An exposed β-strand edge poses a double chemical problem: its backbone needs hydrogen-bond partners, while the polar and nonpolar side chains around it need a complementary surface. Dynein light chain Tctex-type 1 from Ochrophyta presented such an edge to a 65-residue minibinder. All structures and binding outcomes described here were computed, not measured.

Target sequence: MDFVETGEEFLLEDVDTTIKSAIGSVLNDAVFNASKVNDWSNNIISSGLKGLQSLNRPFKYVLTVIIMQKNGAGLTTAVSTFWDATKDGLCKVTWENASMHCIVTVYGVSLNLDSPSETD

Starting binder: QNFKVEVEGKGDDDDDDDDDEEEYRRLLEIAEALMRQQRPVSPGALVFVHVYFPFNGNIIKVVAV

The predicted pose of the binder on its target:
Amino acid sequence: MDFVETGEEFLLEDVDTTIKSAIGSVLNDAVFNASKVNDWSNNIISSGLKGLQSLNRPFKYVLTVIIMQKNGAGLTTAVSTFWDATKDGLCKVTWENASMHCIVTVYGVSLNLDSPSETD
Amino acid sequence: QNFKVEVEGKGDDDDDDDDDEEEYRRLLEIAEALMRQQRPVSPGALVFVHVYFPFNGNIIKVVAV
Repeated sequence: MDFVETGEEFLLEDVDTTIKSAIGSVLNDAVFNASKVNDWSNNIISSGLKGLQSLNRPFKYVLTVIIMQKNGAGLTTAVSTFWDATKDGLCKVTWENASMHCIVTVYGVSLNLDSPSETD
Repeated sequence: QNFKVEVEGKGDDDDDDDDDEEEYRRLLEIAEALMRQQRPVSPGALVFVHVYFPFNGNIIKVVAV
């Protein structure tokens, strides 16, 4: 288990649960259909961000949604280039049903990077 | 490099944004970089990638065009 700093903890377990619930509520019994992917993706994000924002953590979230038809092919995703592991959070949530994979990656970018000074 | 930005949801009005503009650009750069890093590894796989971030009460969506 990698330890994250306690004061600005990203809440990996809560993020994972939130995002899995959002994906399931949209894709539950759906069969892959390319014409529906945009709407599915939008709905997943709308539900997921609402849940993430209710966690009330000081993060800006950037989310990637990948929906892929199952056909025996593999998928490799890269998620490591533009984040600070000591302050930022990362949660990769994988989901699948009989016809498709969905992968949602949540970056939490810390809000307190650029507080140069206090004002009165 | 074919990205389109869409605004979804409604910002109520947070138009005072000089500092917000720099933060928006940084978040957008992160989103575009994430989009470029996502590559299908298998020919014939139908893969859709979208990147989103919330900003000032809106959801900003970055899509390949």

The binder's second strand paired with the backbone of target Leu63, Val65 and Ile67, while its helix lay across target Lys60, Val62 and Thr64. Each design was made from, and compared with, the baseline, meaning the best design up to that point.

## Design 1

With p.Glu8Val, the design was expected to be a stronger binder and became the baseline. Glutamate had only grazed target Asn42, whereas valine packed against it, although binder Ala33 lost contact with target Phe82. Valine's compact shape and preference for strands plausibly explained the gain.

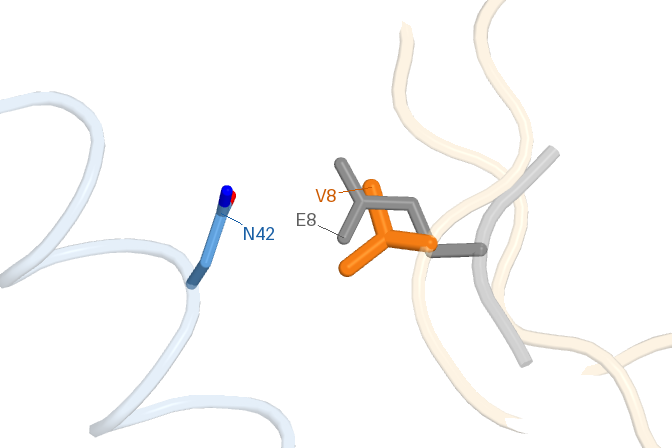
The substitution p.Glu8Val beside target Asn42, with the old side chain gray, the new one orange and target residues blue. In every panel, a dashed line is a polar contact in that particular model; some don't hold up in repeat predictions, and the text doesn't count them.

## Design 2

The combination p.Leu27Phe + p.Leu34Ala + p.Phe48Asn was expected to give a weaker binder and was dropped. Binder Phe48 had covered target Phe32, Ala34 and Val37 and paired with the Ile67 backbone; asparagine did neither. These losses probably outweighed the helix's new packing through Phe27.

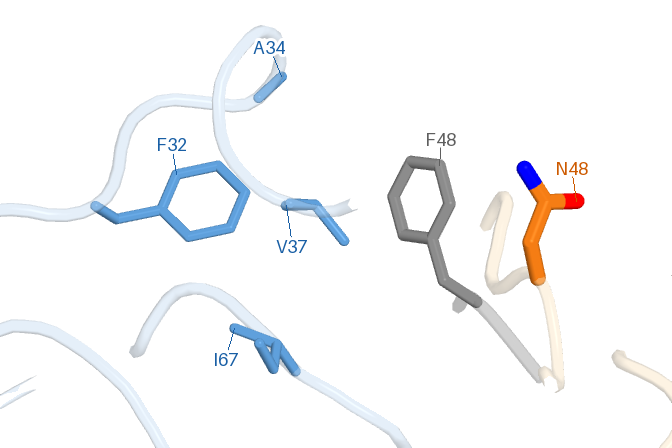
Binder p.Phe48Asn with target Phe32, Ala34, Val37 and Ile67.

## Design 3

After p.Arg26Gln + p.Val47Asp + p.Phe48Met + p.Tyr52Asn, a much weaker binder was expected, and the baseline stood. Binder position 47 lost target Met68, position 48 left its nonpolar patch, and position 52 lost hydrogen bonds to target Ser41 and Asn42. With so much of the strand disturbed, no single substitution could be blamed.

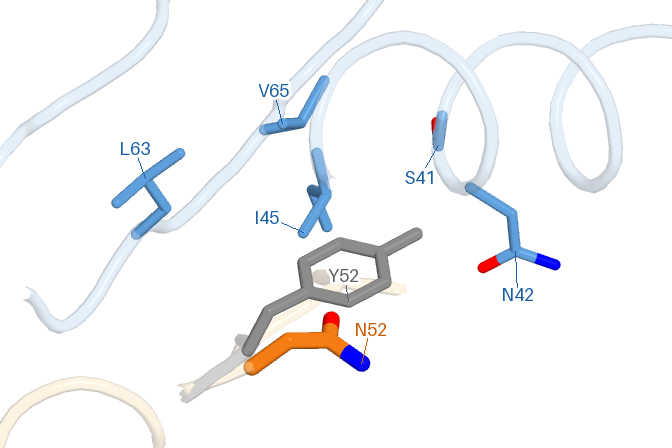
Binder p.Tyr52Asn with target Ser41, Asn42, Ile45, Leu63 and Val65.

## Design 4

The set p.Asp16Gly + p.Gln37Ala + p.Val41Pro + p.Pro54Leu was expected to make a comparable binder and was not kept. Binder position 54 exchanged target Leu49 for Gln53, and position 41 released target Thr76, apparently at little net cost.

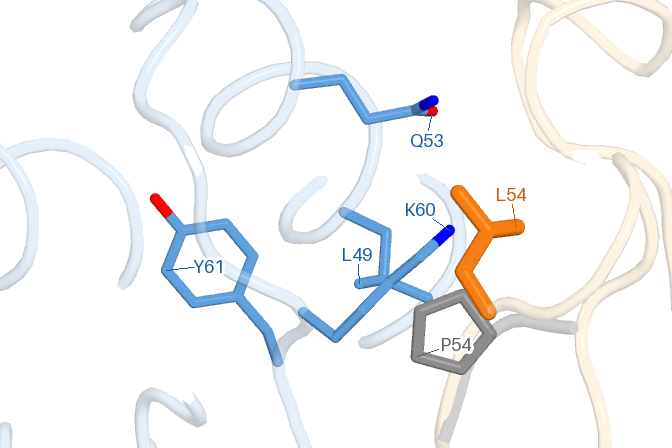
Binder p.Pro54Leu near target Leu49 and Gln53.

## Design 5

Carrying p.Val8Arg + p.Glu23Tyr + p.Leu27Thr, the design was expected to be a far weaker binder and was discarded. It could not be placed reliably on the target. Removing the salt bridge from binder Glu23 to target Lys60 may have contributed, as may replacing binder Val8.

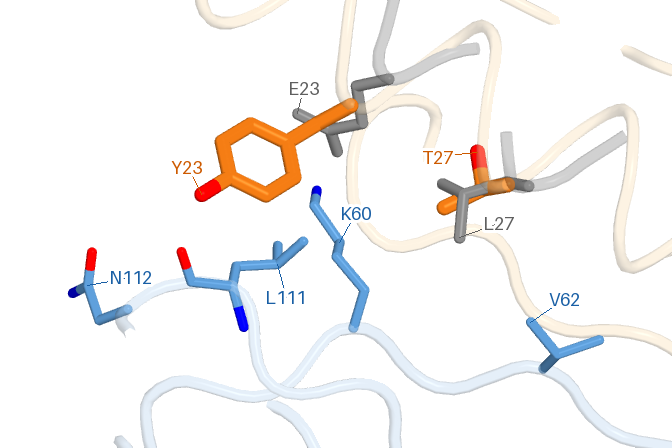
Binder p.Glu23Tyr + p.Leu27Thr laid onto the baseline's pose, near target Lys60 and Val62.

## Design 6

For p.Val8Leu + p.His50Gln + p.Val51Met + p.Lys61Ser, the expectation was a much weaker binder, so the baseline remained. The old residues had engaged target Asn38, Ser41, Asn42 and Thr64. No trustworthy binding arrangement emerged, leaving the cause unresolved.

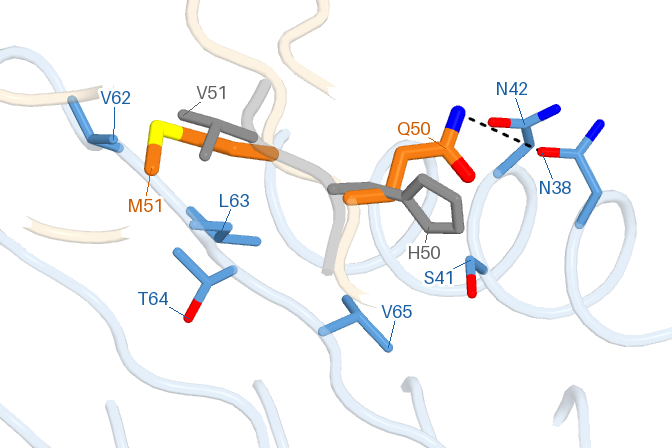
Binder p.His50Gln + p.Val51Met among target Asn38, Ser41, Thr64 and Val65.

## Design 7

The design with p.Val8Gln + p.Leu34Met + p.Leu46Pro was expected to be a weaker binder and was set aside. Methionine reached more of the target, but glutamine only brushed target Asn42. Binder Leu46 had touched target Phe32 and hydrogen-bonded to the Gln69 backbone; proline lost both contacts, perhaps because it is rigid and lacks an amide hydrogen.

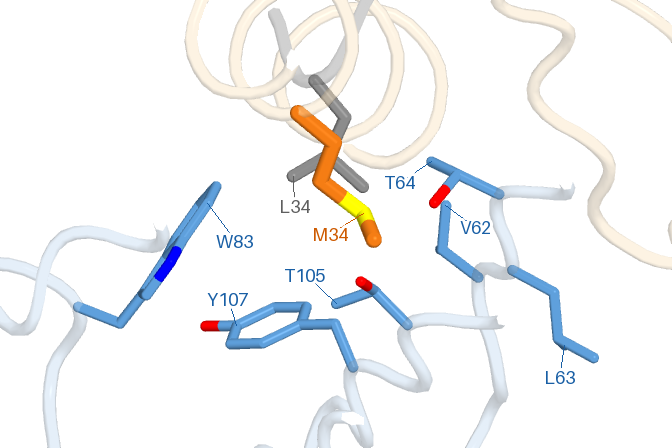
Binder p.Leu34Met with target Val62, Thr64, Trp83, Thr105 and Tyr107.

## Design 8

Together, p.Ile30Leu + p.Val41Leu + p.Tyr52Asn were expected to yield a far weaker binder and were not retained. The binder's placement became uncertain. As in Design 3, suspicion fell on asparagine, probably too short to reproduce the tyrosine's packing and hydrogen bonds.

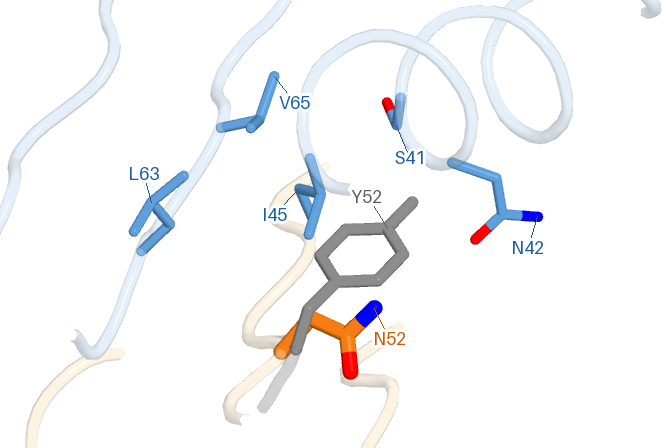
Binder p.Tyr52Asn beside target Ser41, Asn42 and Ile45.

## Design 9

With p.Gly11Ile + p.His50Ala + p.Pro54Leu, a stronger binder was expected, and all three were carried forward. Isoleucine met target Leu49 and Lys50 where glycine had made no lasting contact, and leucine added target Gln53 to Leu49. Alanine gave up histidine's hydrogen bonds to target Asn38 and Ser41 but kept the backbone pairing. Binder Phe48 shifted from target Phe32 and Ala34 onto Asn38, Ser41 and Ile67, plausibly using the vacated space.

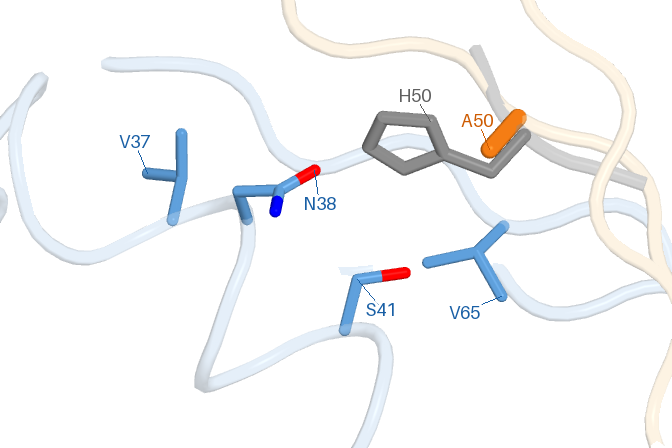
Binder p.His50Ala with target Val37, Asn38, Ser41 and Val65.

## Design 10

The substitutions p.Arg39Gln + p.Phe48Tyr + p.Ala50Ser + p.Val63Thr left expected binding about the same and were not adopted. Tyrosine traded target Asn38 and Ser41 for Phe32, while both it and serine preserved backbone pairing. An aromatic ring beside a small residue seemed adequate in either form.

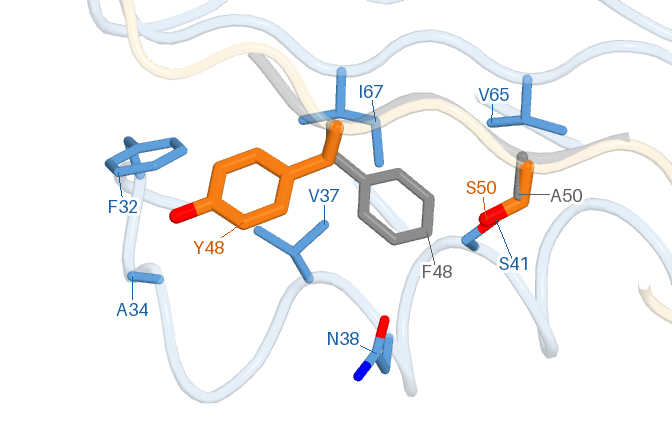
Binder p.Phe48Tyr + p.Ala50Ser near target Phe32, Val37, Val65 and Ile67.

## Design 11

Bearing p.Ile11Gly + p.Ala50His + p.Val51Thr + p.Leu54Pro, the design was expected to be a weaker binder and was dropped. Histidine regained its hydrogen bonds and threonine made one to target Thr64, but binder Ile11's packing vanished and Phe48 moved back. This near reversal of Design 9 suggested that packing mattered more here than added polar contacts.

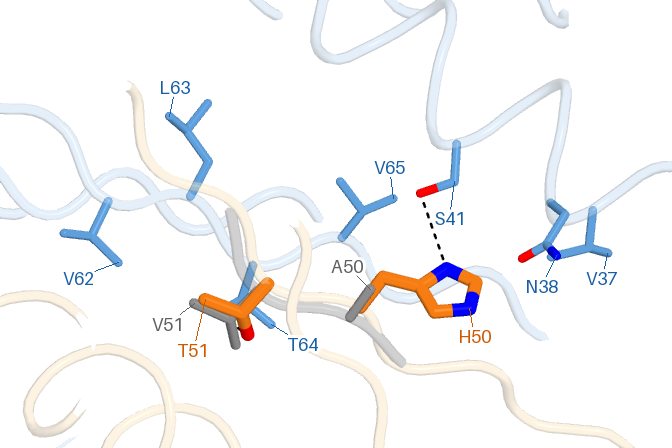
Binder p.Ala50His + p.Val51Thr with target Asn38, Ser41 and Thr64.

## Design 12

From p.Val8Glu + p.Leu34Ile + p.Ala50His, a weaker binder was expected, and the baseline held. Glutamate replaced packing on target Asn42 with a hydrogen bond, undoing the favorable substitution of Design 1. Isoleucine gained target Thr64, but histidine again appeared to displace binder Phe48 from target Asn38 and Ser41.

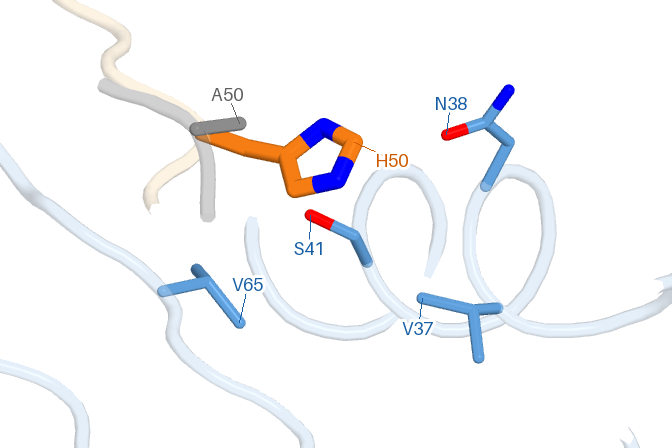
Binder p.Ala50His beside target Val37, Asn38, Ser41 and Val65.

## Design 13

The combination p.Gln37Leu + p.Ala45Leu + p.Tyr52Gln + p.Leu54Arg was expected to give a much weaker binder and was discarded. Glutamine at binder position 52 still bonded to target Asn42 but lost Ser41 and Val65. Arginine brought positive charge near target Lys60, a likely repulsion. The new leucines' contacts with target Phe82, Met68 and Asn71 apparently could not compensate.

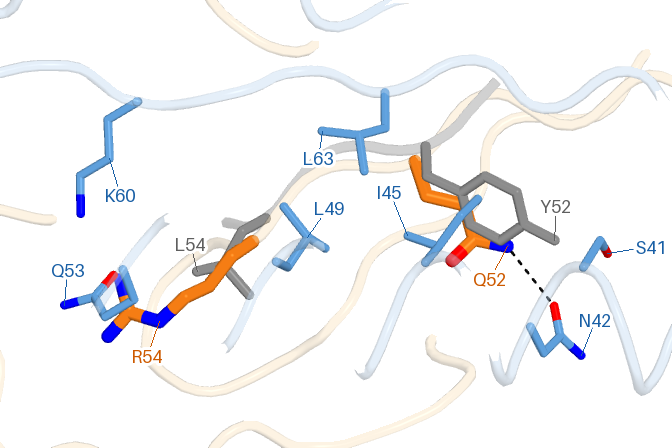
Binder p.Tyr52Gln + p.Leu54Arg with target Ser41, Asn42, Leu49 and Lys60.

## Design 14

With p.Glu22Tyr + p.Leu27Phe + p.Ala33Phe + p.Leu34Met, the design was expected to be a similar binder, leaving the baseline unchanged. Binder Phe27 settled against target Lys60, Val62 and Val109, methionine added target Val62, and binder position 33 still touched target Phe82. Extra bulk along the helix seemed to buy little.

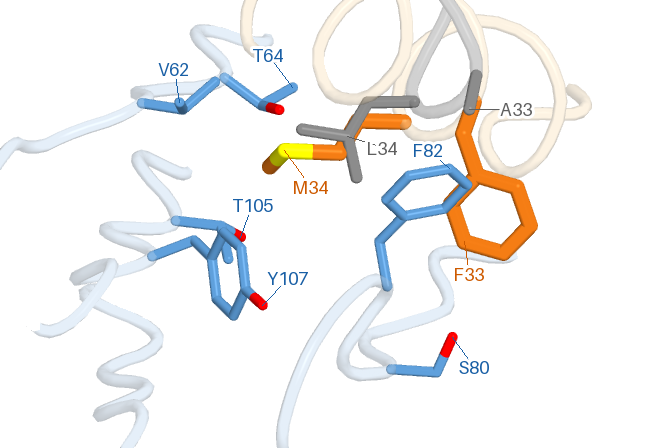
Binder p.Leu34Met + p.Ala33Phe near target Val62, Phe82 and Tyr107.

## Design 15

After p.Val8Ile + p.Leu34Asn + p.Val47Ile + p.Leu54Phe, a far weaker binder was expected, and none was kept. The whole binder shifted: its position 47 moved from target Met68 to Phe82 and Trp83, its positions 8 and 34 disengaged, and its position 54 left target Leu49 and Gln53. The contacts did not reveal which substitution caused the move.

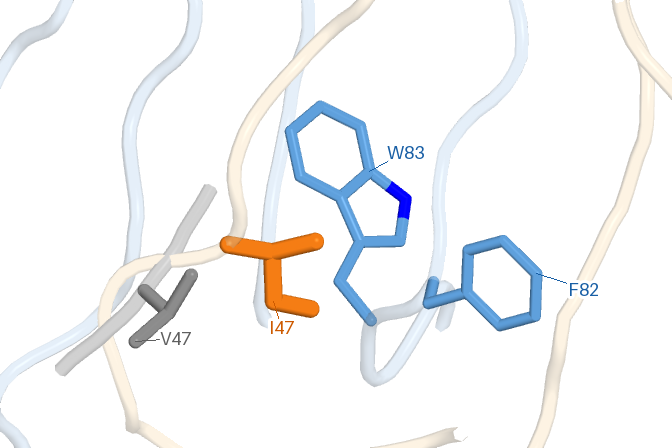
Binder p.Val47Ile near target Phe82 and Trp83, with the old binder laid onto the new pose.

## Design 16

The design with p.Met35Leu + p.Leu46Asn + p.Val51Ala + p.Lys61Gln was expected to be a stronger binder and became the baseline. Binder Asn46 kept the contacts with target Phe32 and Gln69 and added a hydrogen bond to the latter. Alanine loosened contact with target Thr64, which gained packing from binder Leu34 and a hydrogen bond from binder Gln38. Binder Gln61 preserved lysine's bonds to target Asn38 and Asn42, while binder position 35 stayed outside the interface. The new hydrogen bonds may have helped, though no substitution was tested alone.

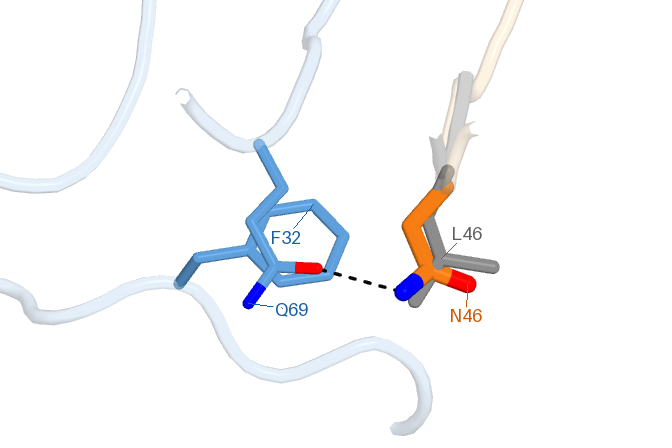
Binder p.Leu46Asn with target Phe32 and Gln69.

## Design 17

Alone, p.Ala33Ser was expected to give an essentially equivalent binder and was not adopted. Serine lost alanine's contact with target Trp83, suggesting that this contact contributed little.

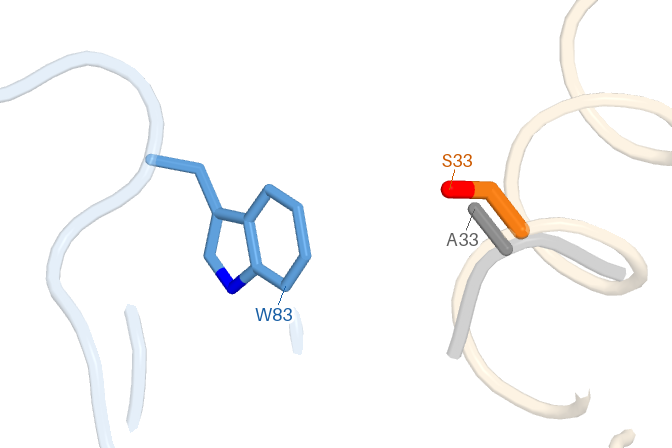
Binder p.Ala33Ser beside target Trp83.

## The site's preferences

Design 16 was the best overall, expected to be a far stronger binder than the starting design, and its interface was modelled with confidence.

Final binder: QNFKVEVVGKIDDDDDDDDDEEEYRRLLEIAEALLRQQRPVSPGANVFVAAYFLFNGNIIQVVAV

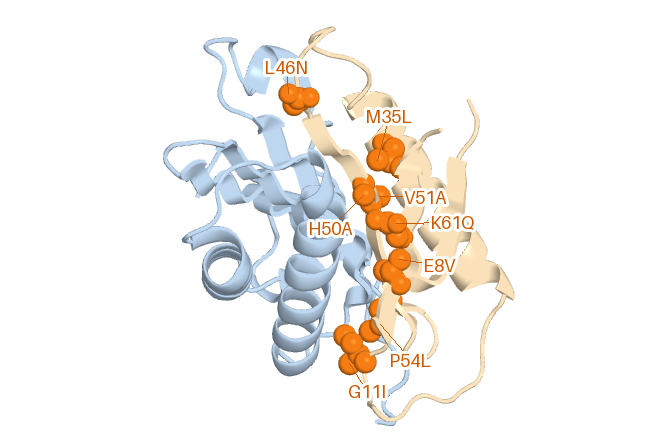
The final complex, with the target pale blue, the binder pale orange and side chains that differ from the start as orange spheres.

The predictions favored continuous backbone pairing from binder positions 46, 48, 50 and 52 to target Gln69, Ile67, Val65 and Leu63. Along that stretch, the preferred binder had an amide at 46, valine at 47, an aromatic ring at 48, small residues at 50 and 51, and tyrosine at 52 for both packing and hydrogen bonding. Around it, binder Val8 and Gln61 met target Asn42, nonpolar Ile11 covered target Leu49, and the binder's helix offered aliphatic residues to target Val62 and a carboxylate to target Lys60.

The predictions disfavored designs that replaced binder Tyr52, removed the ring at 48, restored histidine at 50, or placed proline at 46, aspartate at 47 or positive charge at 54. Among the retained substitutions only p.Glu8Val was isolated, so the other preferences remained inferences from combined changes and modelled contacts.